The target here is the ribosomal silencing factor RsfS from a Chloroflexota bacterium, a small protein whose family is known for binding the large ribosomal subunit and keeping it from joining the small one.

Target sequence: MKREVLLDTLELAHKIVDILDEKQGEDILFLDIREVSTLSEYFIICTGSSVRQVQALIKTVKREIKKEYGVNPRIEGEAQAGWMLADYGDLILHVFSPDRRDFYRLEELWSDGKTVLHLQ

The binder is an 85-residue minibinder built largely from helices, with a loop leading into its second helix.

Starting binder sequence: MNPEERAEFVKNYAKKFLEILKKAAEEKENVPKPRIVIGEVLIGILKVQIKKHPEKKEELEEIIKELKEVLEKLEEFRKEYLKKQ

As modelled, this starting design does not settle into one trustworthy position on RsfS, so its residues cannot be assigned dependable contacts. Each candidate below alters the running best, and its replacements are kept only if it ranks higher. All structures and all shifts in binding described here are computed predictions; no experiment has checked them.

The first candidate combines M1Y, at the binder's flexible start, with I45Y, in the middle of helix 2. Neither Met1 nor Ile45 has a reliable contact to lose. The pair is predicted to diminish binding, and the running best stays as it was. The new tyrosines have no dependable placement either, so the contacts offer no explanation.

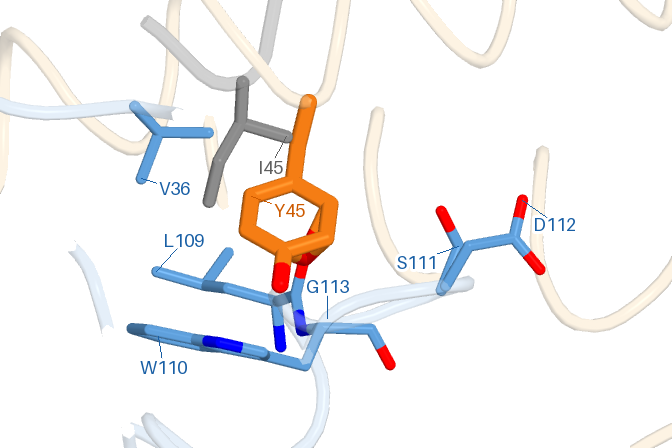
I45Y, with the old side chain in gray, the new one in orange, and target residues Val36, Leu109 and Trp110 among those in blue. Each close-up shows one of several predicted models, with close polar atoms joined by dashes; the text follows the consensus of the predictions, so the two can differ.

Next come E40M and I45M, both in helix 2. One swaps a charged side chain for a greasy one; the other trades a branched greasy side chain for a flexible one. Partners for Glu40 and Ile45 are undefined in the model. Predicted affinity is lower, and both replacements are dropped. With the pose still uncertain, the cost cannot be traced to either methionine.

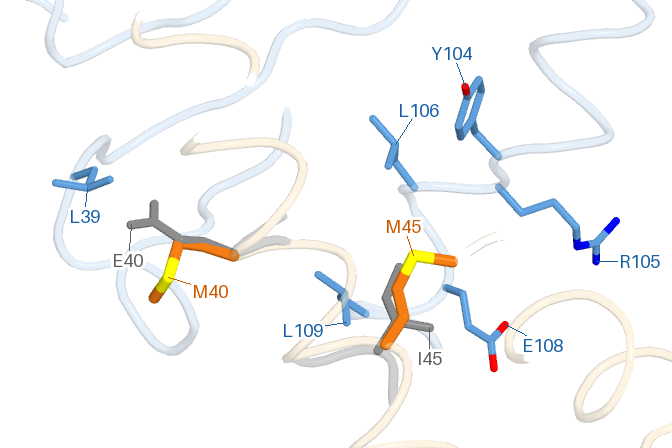
E40M and I45M, near target residues Leu39, Tyr104, Leu106 and Leu109.

M1L and V37A follow, the first at the chain start and the second in helix 2. Again, the old side chains have no firm contacts. This candidate is computed to be unfavorable, so Met1 and Val37 remain. Alanine is smaller than valine and offers less greasy surface, which may matter, but the model shows no contact that would confirm it.

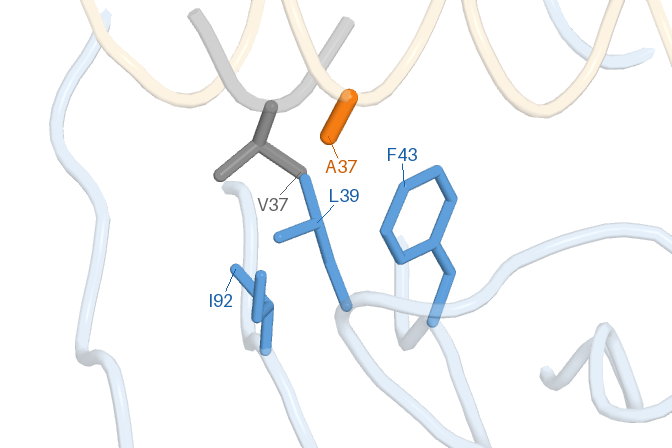
V37A, with target residues Leu39, Phe43 and Ile92.

Another candidate pairs Y13F, in helix 1, with I45Y. Y13F removes only a hydroxyl group, while I45Y brings in a bulkier, more polar ring. What Tyr13 and Ile45 touch is unresolved. The combination is predicted to be harmful and is not carried forward. No reliable contacts appear that could separate the two effects.

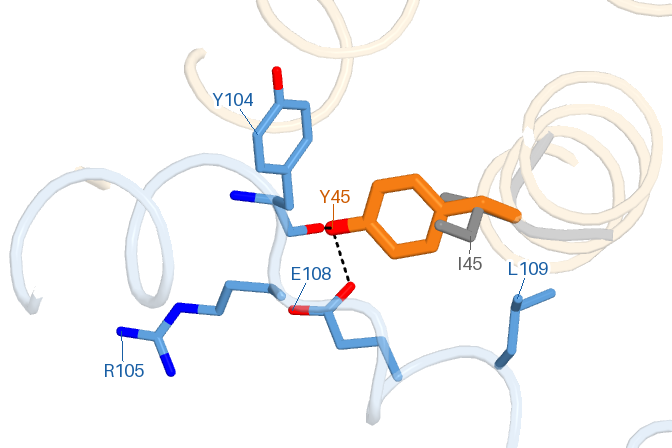
I45Y in the candidate that also carries Y13F, near target residues Tyr104, Arg105, Glu108 and Leu109.

R6E reverses a charge in helix 1, and P34N puts a polar side chain near the start of helix 2. Arg6 and Pro34 have no settled partners at this stage. Predicted affinity is lower again, and the running best is unchanged. Either the lost positive charge or the lost proline could be responsible; the model does not say which.

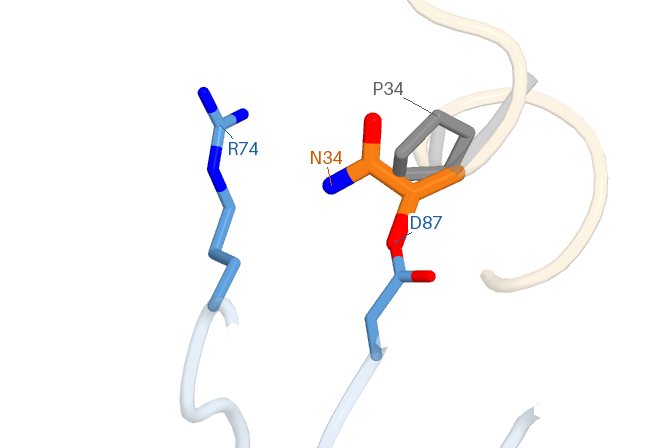
P34N, with target residues Arg74 and Asp87.

K33E stands alone: a charge reversal in helix 2, at a lysine with no defined contact. It is predicted to be essentially harmless, leaving affinity about where it was. Since it brings no improvement, Lys33 stays. Glutamate has no dependable contact here either, so there is little to interpret.

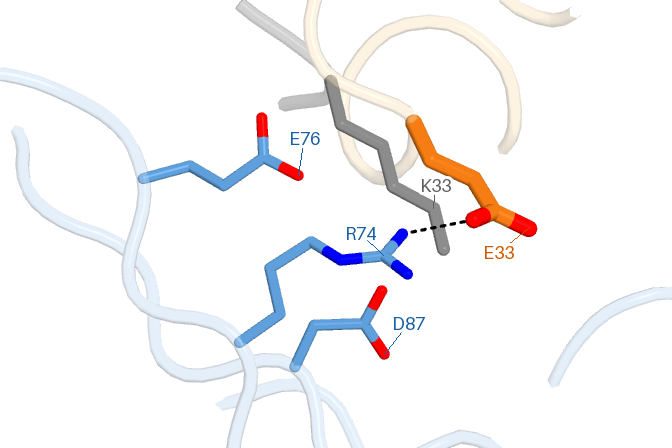
K33E, with target residues Arg74, Glu76 and Asp87.

Y13F returns, this time with I38F in helix 2, where a branched side chain becomes an aromatic ring. Tyr13 and Ile38 still lack assigned partners. The predicted change is negligible, and neither replacement is kept. The contacts remain unresolved, so this near-tie says little about either position.

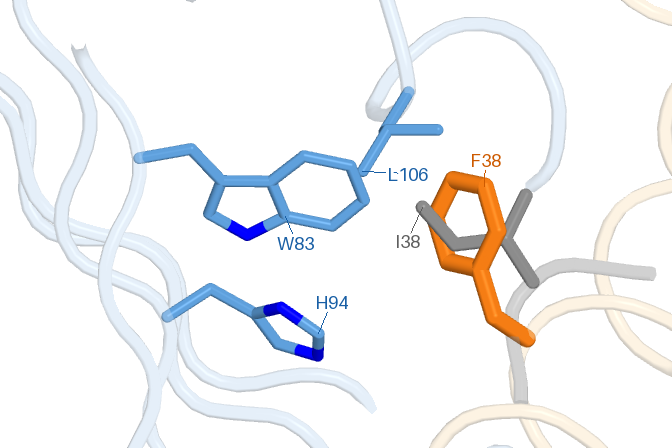
I38F, with target residues Trp83, His94 and Leu106.

Three replacements in helix 2 come together next: K33F trades a charge for an aromatic ring, V41L lengthens a greasy side chain, and V48K introduces a positive charge. None of the old residues has a reliable contact. This candidate is predicted to boost binding, and all three replacements are carried forward. The complex now has a trustworthy modelled pose. In it, Leu41 packs against the target's Phe43 and Trp110, Lys48 lightly meets Glu35 and Val36, and Phe33 has no lasting contact. Greasy Leu41 beside aromatic rings and positive Lys48 beside an acid both look well matched, though the gain cannot be divided among the three.

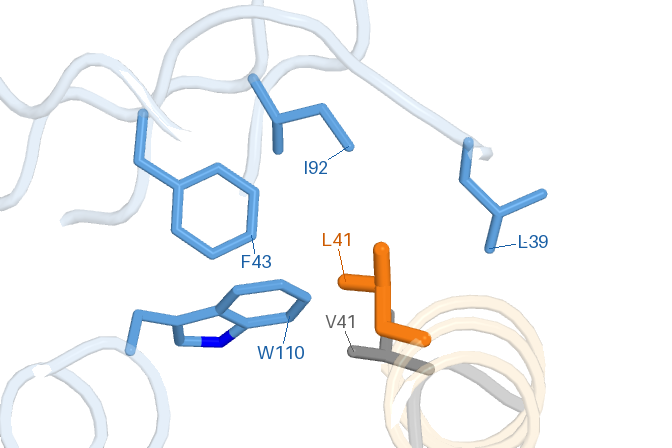
V41L, with target residues Leu39, Phe43, Ile92 and Trp110.

V31S changes one residue in the loop just before helix 2. Val31, a greasy side chain, makes no lasting contact with the target. The replacement is computed to be favorable, and Ser31 joins the running best. Ser31 now hydrogen-bonds to the target's Glu76, while its backbone hydrogen-bonds to Glu78. Nearby, Phe33 settles against Glu76 and Leu85, and Ile45 reaches Val36. Because this edit was made alone, the predicted gain belongs to it, probably because a small polar residue suits this acidic edge better than valine does.

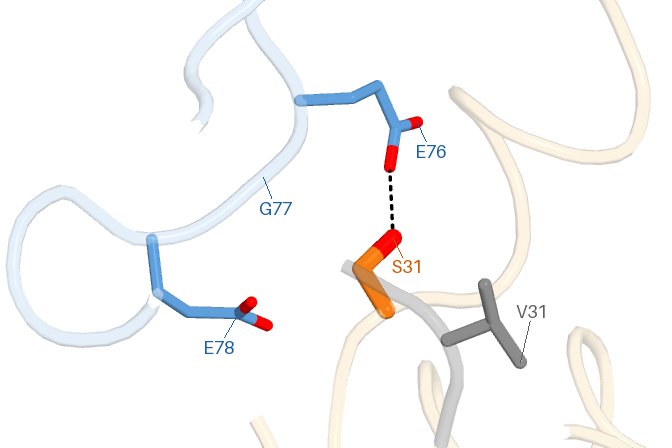
V31S, with target residues Glu76, Gly77 and Glu78.

P34V and I38S both fall in helix 2. Pro34 packs against the target's Trp83 and Leu85, while Ile38 nestles among Phe43, Trp83 and Leu106. Together the replacements are predicted to be severely harmful, and both are rejected. The dependable pose disappears. Placing polar serine in a greasy, aromatic pocket is a plausible cause, but P34V changes the same neighborhood and may share the blame.

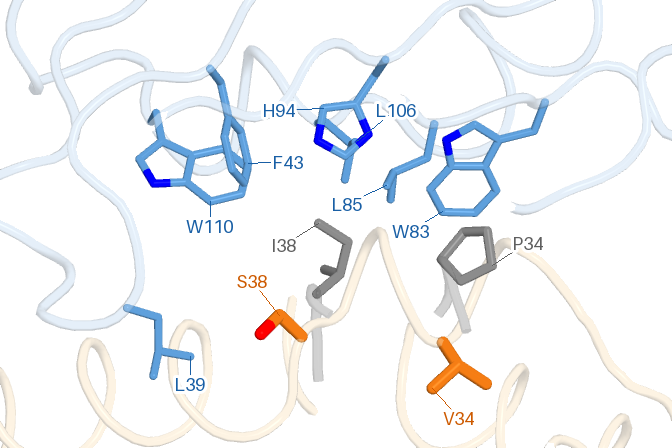
P34V and I38S, with target residues Phe43, Trp83, Leu85 and Leu106.

Y13E and I45N put polar groups at two contact positions. Tyr13, in helix 1, hydrogen-bonds to the backbone of the target's Tyr104 and packs on Leu109; Ile45, in helix 2, packs against Val36, Leu109 and Trp110. Predicted affinity is far lower, and the running best keeps both original residues. The pose is no longer reliable. Both edits remove greasy surface facing Leu109, which may explain the loss, although their separate shares are unknown.

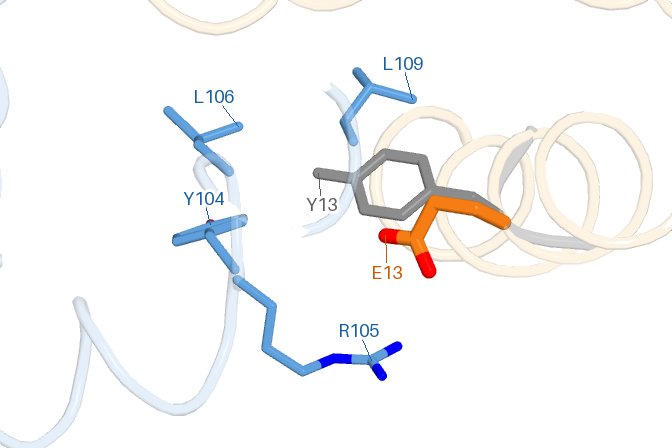
Y13E, with target residues Tyr104, Arg105, Leu106 and Leu109.

L42M, in helix 2, is paired with Y81W, in helix 3. Leu42 packs on the target's Leu109, and Tyr81 hydrogen-bonds to Glu78. The pair is predicted to diminish binding and goes no further. Met42 still rests on Leu109, whereas Trp81 packs on Glu78 without the hydrogen bond. Losing that polar link is a reasonable suspect, but the two edits were not tested separately.

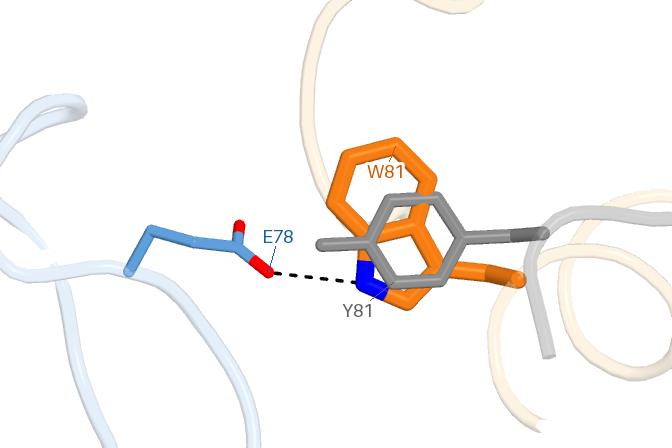
Y81W, with target residue Glu78.

S31A and F33K revisit the loop and the start of helix 2. Ser31 hydrogen-bonds to the target's Glu76, with a further backbone hydrogen bond to Glu78; Phe33 packs on Glu76 and Leu85. This candidate is computed to be unfavorable, so Ser31 and Phe33 stay. Ala31 has no lasting contact, and Lys33 only grazes Arg74 and Glu76. Alanine cannot supply the serine's hydroxyl, and lysine meets a like charge at Arg74, so either change could contribute.

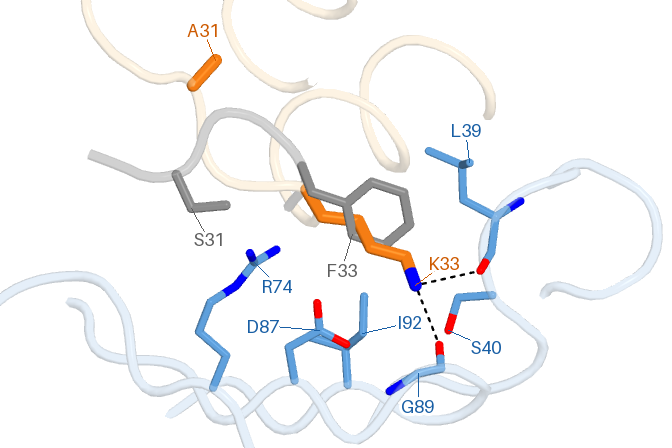
S31A and F33K, with target residues Arg74, Asp87 and Ile92 among those drawn.

F9N, in helix 1, comes with N30G, in the loop before helix 2. Phe9 packs against the target's Glu108 and Leu109, and Asn30 rests on Ala81. The pair is predicted to be helpful, and both replacements are carried forward. Asn9 makes no lasting contact, Gly30 lightly meets Glu78, and Arg6 gains a contact with Ser111. These changes do not clearly explain the improvement, since a sizeable greasy contact has been given up.

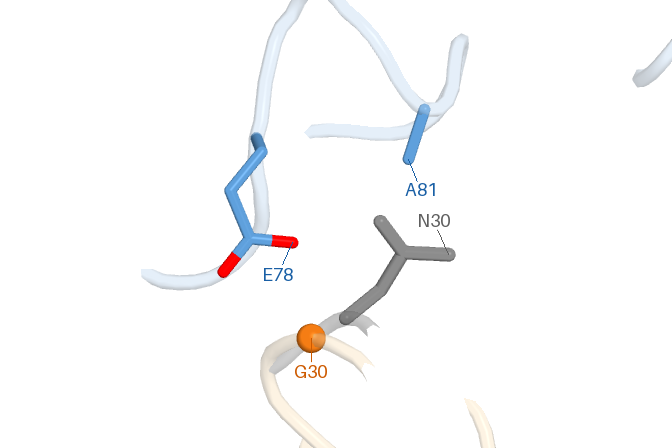
N30G, with target residues Glu78 and Ala81.

L41W enlarges a greasy position in helix 2, while R78A removes a positive charge from helix 3. Leu41 packs on the target's Ile33 and Phe43. Arg78 forms a salt bridge with Glu76, though it also sits near the like-charged Arg74. Together the replacements are predicted to be strongly harmful, and neither is kept. The pose becomes unreliable. Tryptophan may be too large for the space leucine fills, and the lost salt bridge may add to the cost.

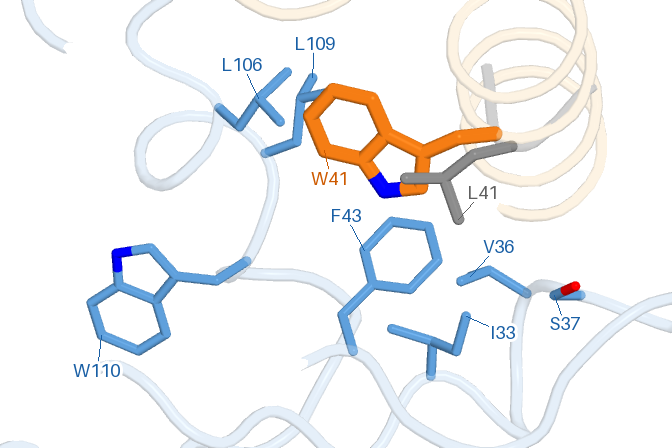
L41W, with target residues Ile33, Phe43, Leu106 and Trp110 among those drawn.

N9F restores the aromatic residue in helix 1, and A25L adds greasy bulk farther along the same helix. Neither Asn9 nor Ala25 has a lasting contact with the target. Predicted affinity is higher, and both replacements enter the running best. Phe9 packs on Arg105 and Glu108, while Leu25 still does not touch the target. Phe33 gains Asp87 and Ile45 regains Trp110, but Arg6 no longer packs on Ser111, nor Ile38 on Phe43. The new Phe9 contacts may help; A25L's share is unclear.

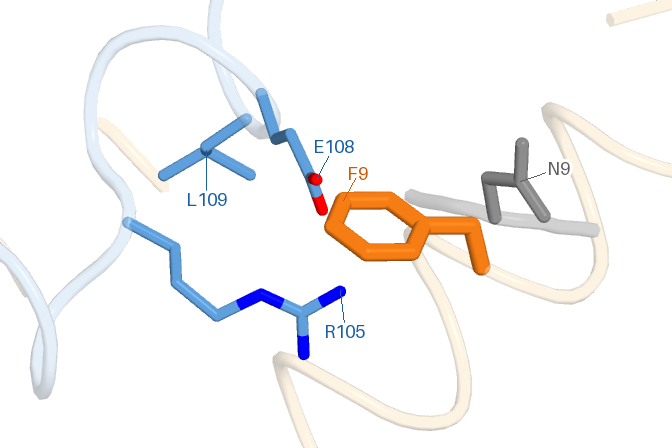
N9F, with target residues Arg105, Glu108 and Leu109.

This last candidate is the overall best, with predicted binding far stronger than the starting design's and a confident modelled interface. It differs from the start by A25L, N30G, V31S, K33F, V41L and V48K.

Final binder sequence: MNPEERAEFVKNYAKKFLEILKKALEEKEGSPFPRIVIGELLIGILKKQIKKHPEKKEELEEIIKELKEVLEKLEEFRKEYLKKQ

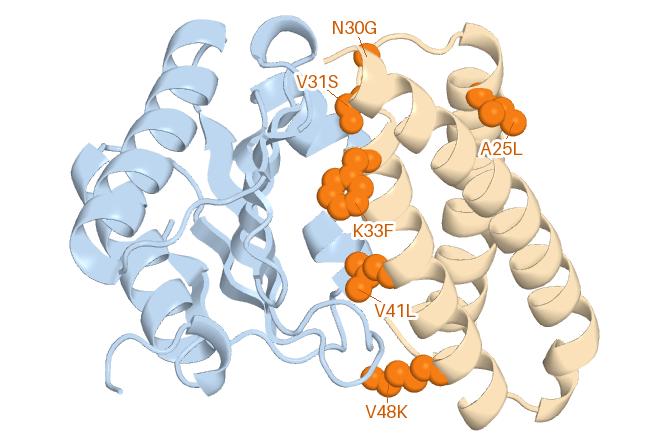
The whole final complex, with the target in pale blue, the binder in pale orange, and the side chains that differ from the start as orange spheres.

What do the predictions favor against this target? Above all, a greasy face on helix 2. Pro34, Val37, Ile38, Leu41, Leu42 and Ile45 cover a patch that includes the target's Phe43, Trp83, Leu106, Leu109 and Trp110. Medium-sized greasy side chains look suitable. Polar replacements at 38 and 45 appeared in candidates that fared far worse, as did tryptophan at 41, though always with another edit. Tyrosine and methionine at 45 also came with losses, again in company.

The patch has a charged and polar rim. Ser31 has the clearest support, because V31S improved the prediction alone. Phe33 belongs to the best design, but its own contribution was never isolated. Around the edge, positive side chains suit the target's acids: Lys48 pairs with Glu35, Arg78 with Glu76, and both Arg6 and Lys52 with Asp112. Tyr81 adds a hydrogen bond to Glu78, and is best left as tyrosine on present evidence.

On helix 1, Tyr13 combines greasy contact with a hydrogen bond to the target's backbone, so an acid there looks risky; phenylalanine gave no clear verdict. Position 9 is also unsettled: asparagine and the returning phenylalanine each arrived in a candidate that improved. The predictions therefore favor protecting the greasy center, matching charges at its rim, and testing paired edits one at a time before trusting either.